Designing a minibinder against a cytochrome c5 family protein

The binder covers a patch of helices and loop on a cytochrome c5 family protein from Pseudomonadota. The patch offers a loop phenylalanine, a nonpolar stretch beside it, and several charged side chains.

Target sequence: MMRRLLLVPAVLLLAACQSEPPPAKPLTPEQSAALKPAGVRLAGLYEQACKSCHTVPDTGAPLTGDRTQWDARWAKGEAALLESTIRGLNGMPAGGQCFACSPDDYTALIRFMAGRD

Starting binder, 72 residues: NVERILRIFDRFKRWAAKSPRGRALNKEIDRAMEEMRAAAGEMSEEELEKLGQELFQEIMERALENKIPPNQ

Co-folded model of the target and the binder:
């Protein structure tokens, strides 16, 4: 098949490769618990400070990777999420009790948990 | 152990030094490190950990104020 003819019928391929993210699917706690961020240091920070609350149901914390729970929070803005994380929220202690996190670490962790990395 | 806590503060100081707004925290970080050194041998390991977390949280909140684009 000629390359230019393939471009014209690629409507189905474009639909299959939509730039929009797929519809959000809820995760089970087990599926959420299987996720980890890239990098040994960031994964260690996540496991020490975030994972215990963000991979267990009924804590009030959105499950890691579950966009059905994270999208509304993400809509508030990354800066607002960072500030809330550092200062603390109801049910979430200040900084998530991450003794070793910088603001850049928090940003990366938030993006990871919200499915935006 | 206080040495681990001091390494955490030192790593944060090196992160902060990358920008002028972060360098503005140098005195506060140094003061926190000196307070941790002064507390070493005076407090239990649990008490040192709690003190270190409190001091680090104060510095982190200051870093937030310095790193968030001005709402000025």
């Amino acid at each position: 098949m000629m390359r230019r003819l393939l471009l014209v019928p690629a409507v189905l391929l474009l639909a299959a490769c939509q730039s929009e993210p797929p519809p959000a699917k809820p995760l089970t706690p087990e599926q959420s618990a299987a996720l980890k961020p890239a990098g040994v240091r960031l994964a260690g920070l996540y496991e020490q400070a975030c994972k215990s609350c963000h991979t267990v149901p009924d804590t009030g914390a959105p499950l890691t990777g579950d966009r059905t729970q994270w999208d509304a929070r993400w809509a508030k803005g990354e800066a607002a999420l960072l500030e809330s994380t550092i200062r603390g929220l109801n049910g979430m202690p200040a900084g998530g009790q991450c003794f070793a996190c910088s603001p850049d670490d928090y940003t990366a962790l938030i993006r990871f948990m919200a499915g935006r990395d | 152990n206080v040495e681990r806590i001091l390494r955490i503060f030192d790593r944060f100081k090196r992160w902060a030094a990358k920008s002028p707004r972060g360098r503005a925290l140098n005195k506060e970080i140094d003061r926190a490190m000196e307070e941790m050194r002064a507390a070493a041998g005076e407090m239990s390991e649990e008490e040192l950990e709690k003190l270190g977390q409190e001091l680090f949280q104060e510095i982190m909140e200051r870093a937030l104020e310095n790193k968030i684009p001005p709402n000025q």

At the start, the binder's first and third helices both surround target F99 and rest on target S102 and P103. Helix 1 also reaches target R41 and D104, while helix 3 lies against target E83, I86, R87 and Y106.

All structures and outcomes here are computed predictions, plausible but unverified by experiment. Each mutant is made from, and compared with, the best design so far, called the incumbent.

Q: In binder helix 1, F9 rests on target F99, and R11 lies against target R41 despite their shared positive charge. What do F9M and R11Q do together?

A: The pair is predicted to be damaging, and the starting design remains the incumbent. The mutant cannot be placed reliably on the target, so its contacts are unknown. Losing an aromatic partner for F99 may outweigh any relief of repulsion, but the two effects cannot be separated.

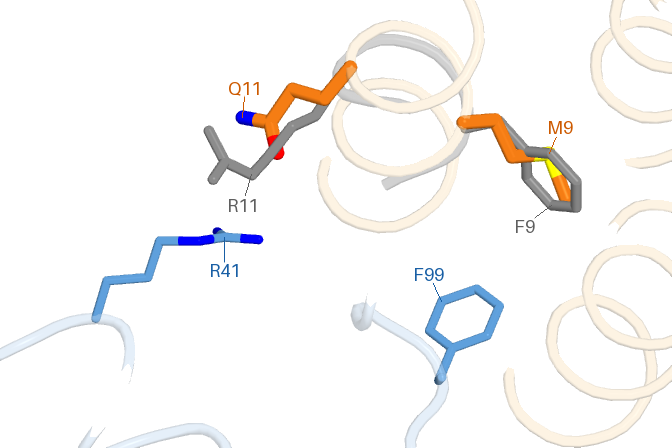
R11Q and F9M near target R41 and F99, with old side chains in gray, new ones in orange and target residues in blue. Here and below, any dashes link polar atoms that lie close in one sampled model; only those that persist from model to model count as bonds in the text.

Q: Binder L64, in helix 3, sits against target E83, I86 and R87. How does L64K fare?

A: It is predicted to be damaging and is dropped. No dependable binding arrangement emerges. Lysine could in principle pair with E83, but it probably fits less well than leucine against I86, and it brings a positive charge toward R87.

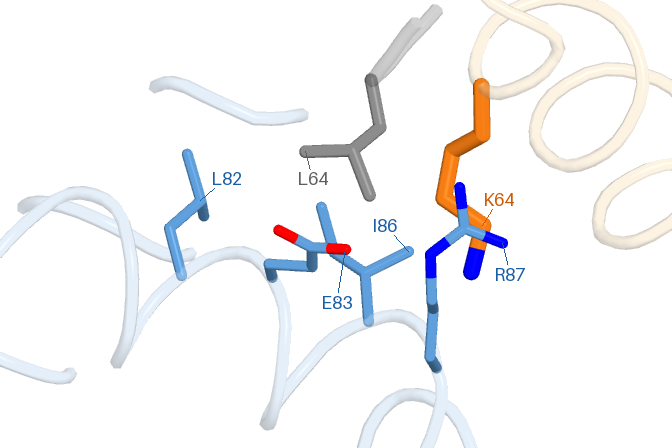
L64K overlaid on the earlier design's pose, with target L82, E83, I86 and R87.

Q: Binder R4 grazes target F99, its helix 1 neighbor I5 presses on that ring, and E61 in helix 3 forms a salt bridge with target R87. What follows from R4E, I5W and E61K?

A: The prediction is that they are damaging, and none is kept. The binder's placement becomes uncertain. Reversing the charge opposite R87 is a plausible cause, as is crowding F99 with tryptophan.

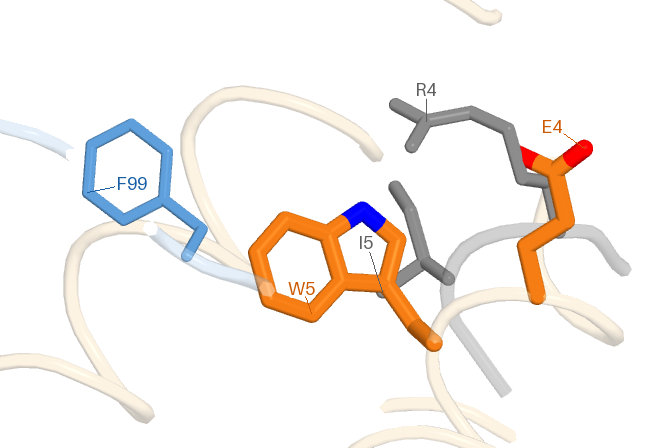
I5W and R4E beside target F99.

Q: From helix 3, binder M60 reaches target I86, S102, P103 and Y106. What is the effect of M60I?

A: This mutation is predicted to be damaging, so methionine stays. There is no trustworthy complex to inspect. Isoleucine is also nonpolar, but it branches right next to the backbone, which may put its bulk in an awkward place.

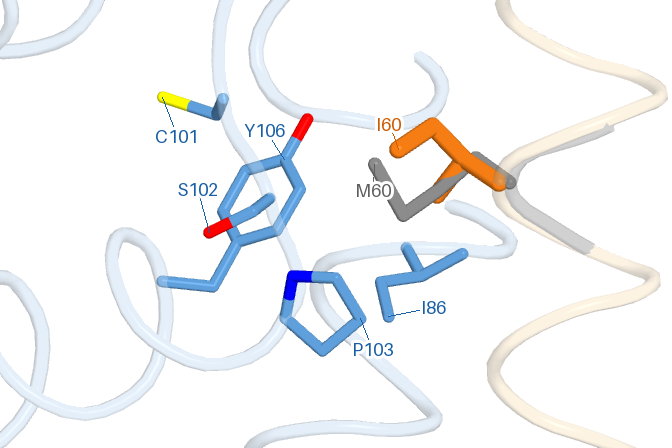
M60I superimposed on the earlier pose, among target I86, S102, P103 and Y106.

Q: Binder E49 and F56, both in helix 3, contact target F99. What happens with E49F and F56W?

A: Together they are predicted to be damaging, and the incumbent stands. The mutant finds no well-defined position. F99 already has several binder side chains around it, so larger rings may overfill the space.

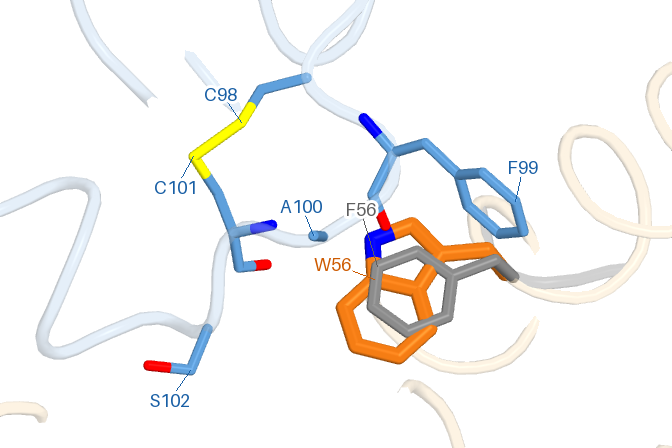
F56W beside target residues C98 through S102.

Q: In helix 1, binder R11 meets target R41, and F12 covers target S102 and P103. How do R11I and F12I compare with the incumbent?

A: A damaging effect is predicted, and both are discarded. The new contacts cannot be read with confidence. Isoleucine's branching may suit these helical positions poorly, or arginine's long chain may provide useful packing despite its charge.

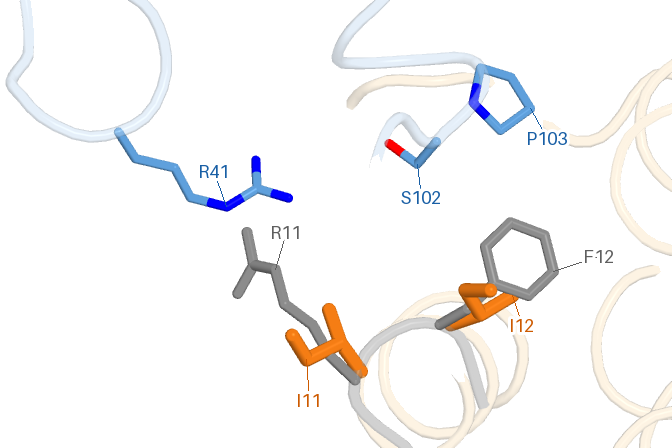
R11I and F12I laid over the earlier pose, with target R41, S102 and P103.

Q: Binder A63, in helix 3, has no consistent contact with the target. What does A63K do?

A: It is predicted to be damaging and is set aside. The binding geometry is unresolved, and no lost contact at this position explains the result. A small side chain may simply be needed between interface residues L64 and M60 of the binder.

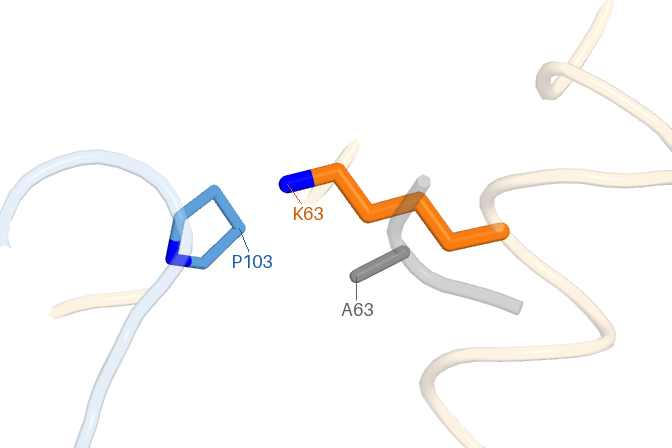
A63K overlaid on the earlier pose, near target P103.

Q: Binder L64 lies on target E83, I86 and R87. What about L64M, which keeps the position nonpolar?

A: Methionine is predicted to be damaging here, and leucine is retained. No reliable placement appears. Since both a charged and an uncharged flexible chain do worse, leucine's compact, branched shape probably matters.

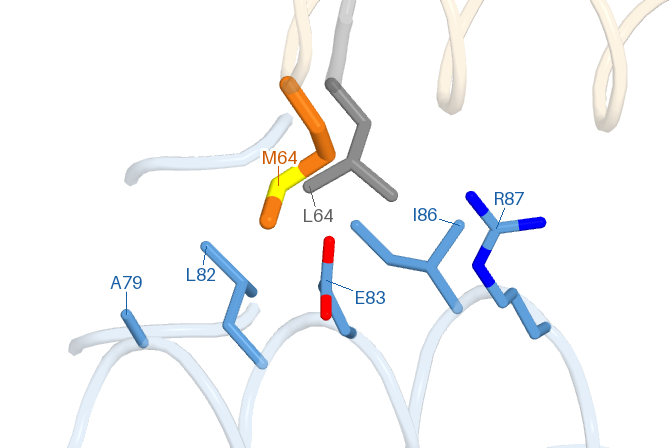
L64M with target L82, E83, I86 and R87.

Q: Binder M60 touches target I86, S102, P103 and Y106. How does M60L fare?

A: M60L is predicted to be advantageous, and this mutant becomes the incumbent. Leucine keeps the contacts with I86, P103 and Y106 while giving up S102. It is less flexible than methionine and branches farther from the backbone than isoleucine, so it may fit this nonpolar surface while sitting comfortably in the helix.

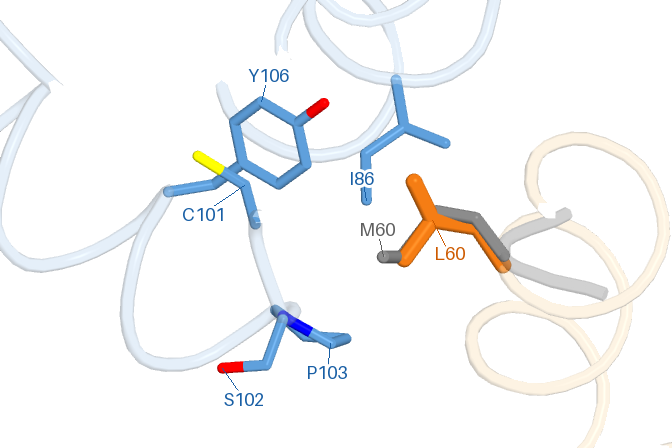
M60L among target I86, S102, P103 and Y106.

Q: Binder E65, in helix 3, only brushes target R87. What comes of E65W?

A: The mutation is predicted to be damaging, leaving the M60L design in place. Tryptophan does lie against R87, and binder P70 gains contact with target P103, so the contacts do not explain the loss. Perhaps a bulky, partly exposed ring is a poor substitute for a polar group beside arginine.

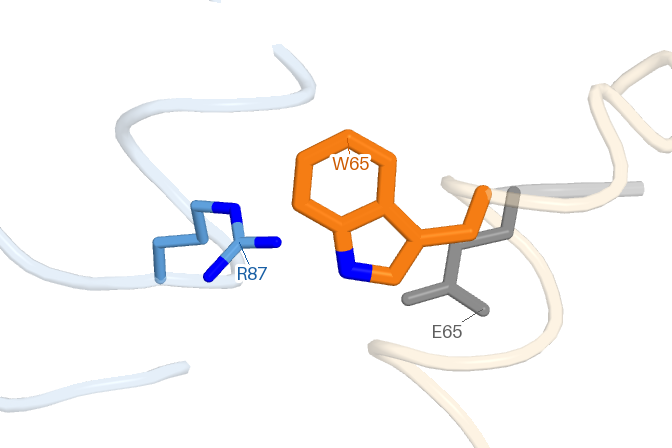
E65W beside target R87.

Q: In the binder's C-terminal loop, P69 makes glancing contact with target D104. What does P69K change?

A: It is predicted to be tolerated, with essentially no difference, and is not carried forward. Lysine forms no lasting contact with the target. An opposite charge nearby apparently does not guarantee a salt bridge, especially from a loop that may move.

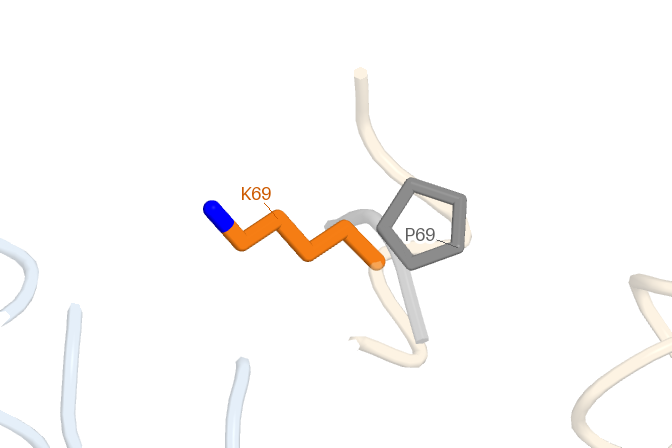
P69K, with no target residue near enough to be drawn.

Q: Binder E65 skims target R87, while the backbone of N71, in the binder's terminal loop, hydrogen-bonds to target D104. What do E65P and N71F do?

A: They are predicted to be severely damaging, and neither is kept. The model cannot settle on a complex. Proline lacks the backbone hydrogen that a helix uses for bonding and may disrupt helix 3, while phenylalanine may displace the loop from D104.

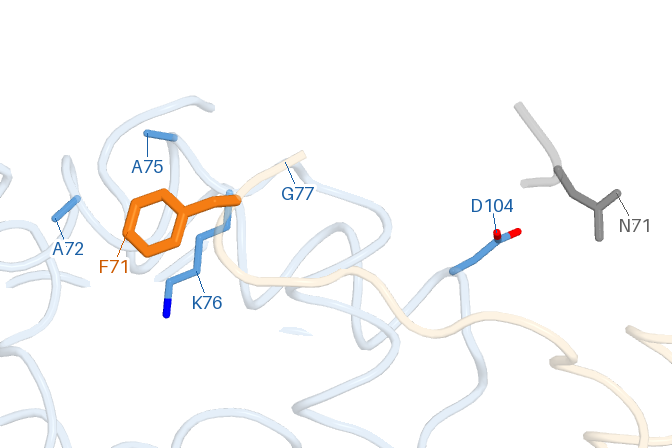
N71F superimposed on the earlier pose, with target A75, K76, G77 and D104.

Q: Binder I8, in helix 1, nestles against target F99 and A100. What is the result of I8F?

A: A strongly damaging effect is predicted, so isoleucine stays. The mutant has no convincing position on the target. As the only mutation, I8F accounts for the loss, most likely because a rigid ring is too large for the space against this loop.

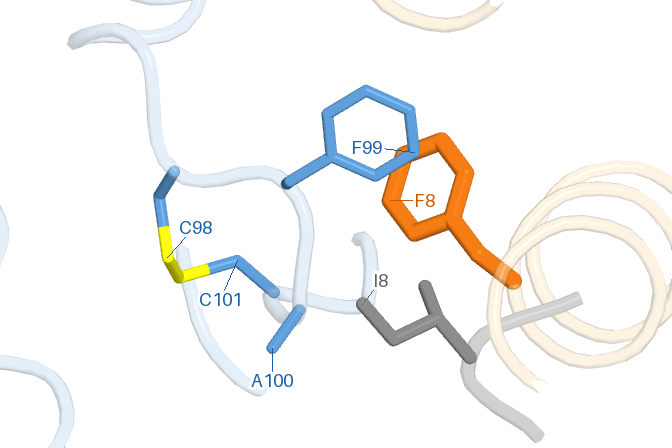
I8F next to target C98, F99, A100 and C101.

Q: Binder R11 contacts target R41, E49 contacts target F99, and L60 rests on target I86, P103 and Y106. How does the combination R11H, E49N and L60F do?

A: This mutant is predicted to be highly damaging and is rejected. Its interface cannot be defined. Position 60 has already proved sensitive to shape, making phenylalanine a reasonable suspect, although the other mutations may contribute.

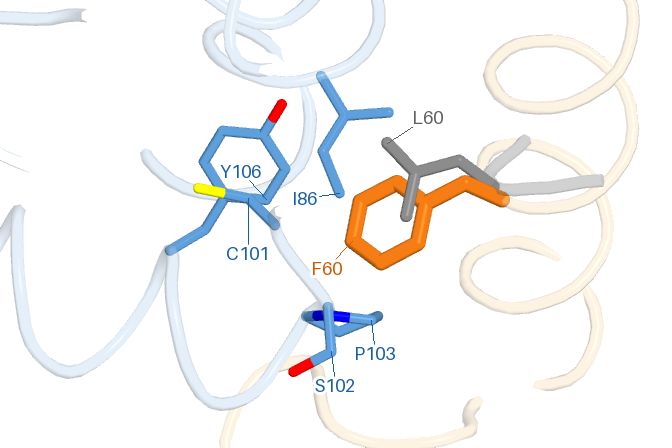
L60F laid over the earlier pose, among target I86, S102, P103 and Y106.

Q: Binder P70, in the terminal loop, lightly touches target D104. What happens with P70T?

A: Threonine is predicted to be advantageous and joins M60L in the incumbent. It settles against target P103. Removing proline's backbone constraint may let the loop lie more comfortably on the target. Contact with P103 may not be the whole explanation, since the E65W mutant gains it too.

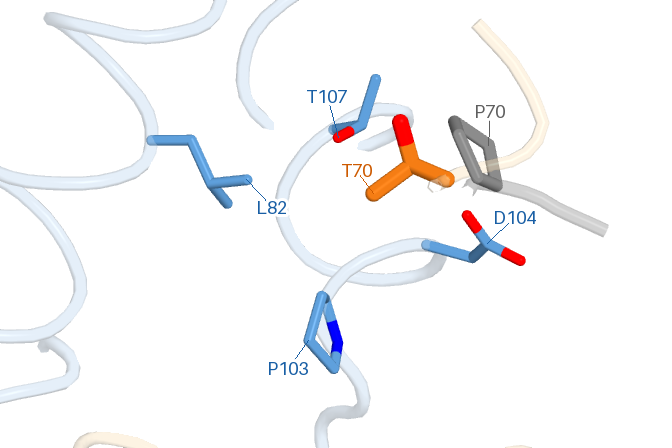
P70T with target L82, P103, D104 and T107.

Q: Binder F12 lies over target S102 and P103, and E65 has marginal contact with target R87. What do F12M and E65N bring?

A: The pair is predicted to be advantageous, and both enter the incumbent. Methionine preserves the packing on S102 and P103, while asparagine forms a hydrogen bond with R87. A small polar group may suit that arginine better than glutamate or tryptophan does, but neither mutation is tested alone.

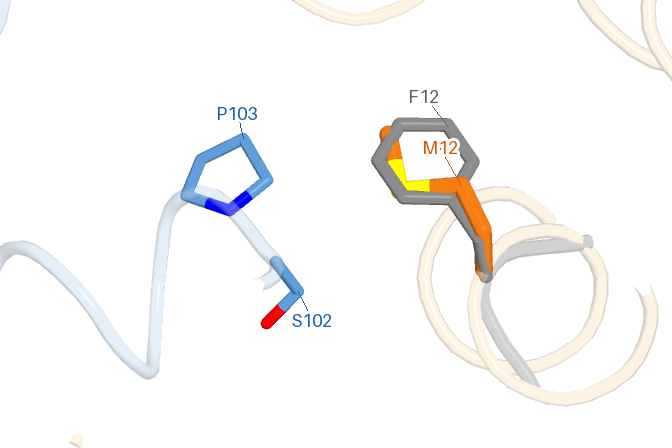
F12M against target S102 and P103.

Q: Binder M12 rests on target S102 and P103, M43 sits in a binder loop without steady target contact, and binder F56 now touches target F99 and C101. What is the effect of M12L, M43L and F56N?

A: They are predicted to be advantageous, and all three are kept. N56 still lies against F99 and adds a hydrogen bond to its backbone. L12 only grazes P103, L43 makes no regular contact, and binder L60 loses its packing on target Y106. A loop can leave backbone groups free for an amide to pair with, so the new bond may outweigh the lost packing, though credit cannot be assigned to one mutation.

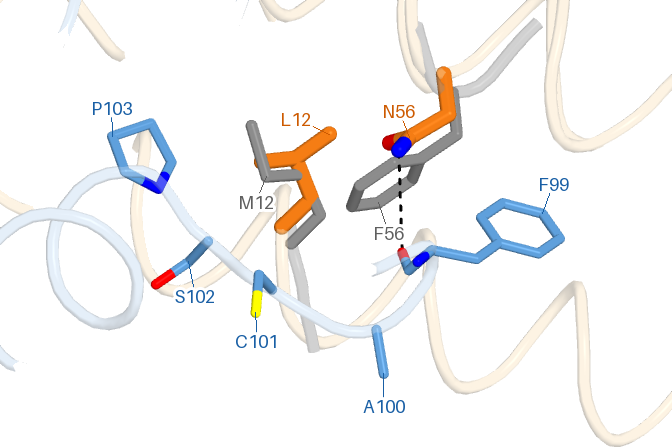
F56N and M12L beside target residues F99 through P103.

This last mutant is the best design overall and is predicted to be far better than the start. Relative to the starting binder it carries F12L, M43L, F56N, M60L, E65N and P70T, and its interface is modelled with confidence.

Final binder: NVERILRIFDRLKRWAAKSPRGRALNKEIDRAMEEMRAAAGELSEEELEKLGQELNQEILERALNNKIPTNQ

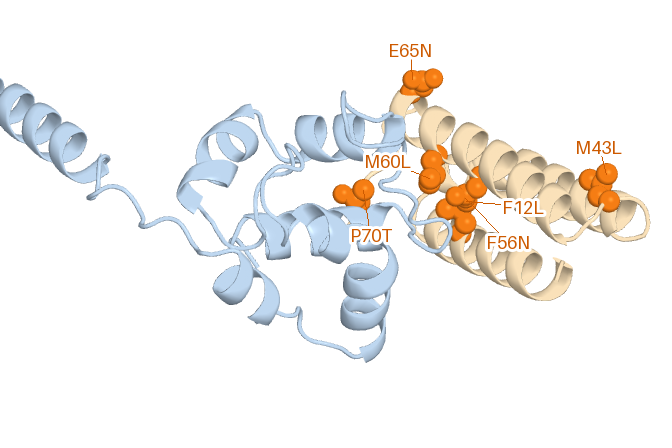
The whole final complex, with the target in pale blue, the binder in pale orange and side chains that differ from the start as orange spheres.

Around target F99, the predictions favor moderately sized side chains: binder I5 and I8 from one helix, and E49, Q53 and N56 from the other, with N56 also bonding to the target backbone. Against target I86, they favor leucine at binder positions 60 and 64, where even similar nonpolar residues do worse.

Polar partners complete the modelled interface. Binder Q57 bonds to the backbone of target I86, binder E61 and N65 engage target R87, and binder W15, K18 and the N71 backbone meet target D104. In the terminal loop, threonine is favored over proline at position 70, next to target P103, and binder Q72 bonds to target R111.

The predictions argue against a large ring at binder position 8, tryptophan at 65, isoleucine at 60, and lysine at 63 or 64. With less certainty, because the mutations come in groups, they also discourage extra aromatic bulk around target F99, a positive charge at binder position 61, proline in helix 3, and replacing binder R11. Overall they favor well-fitted nonpolar side chains and well-placed hydrogen bonds over added bulk.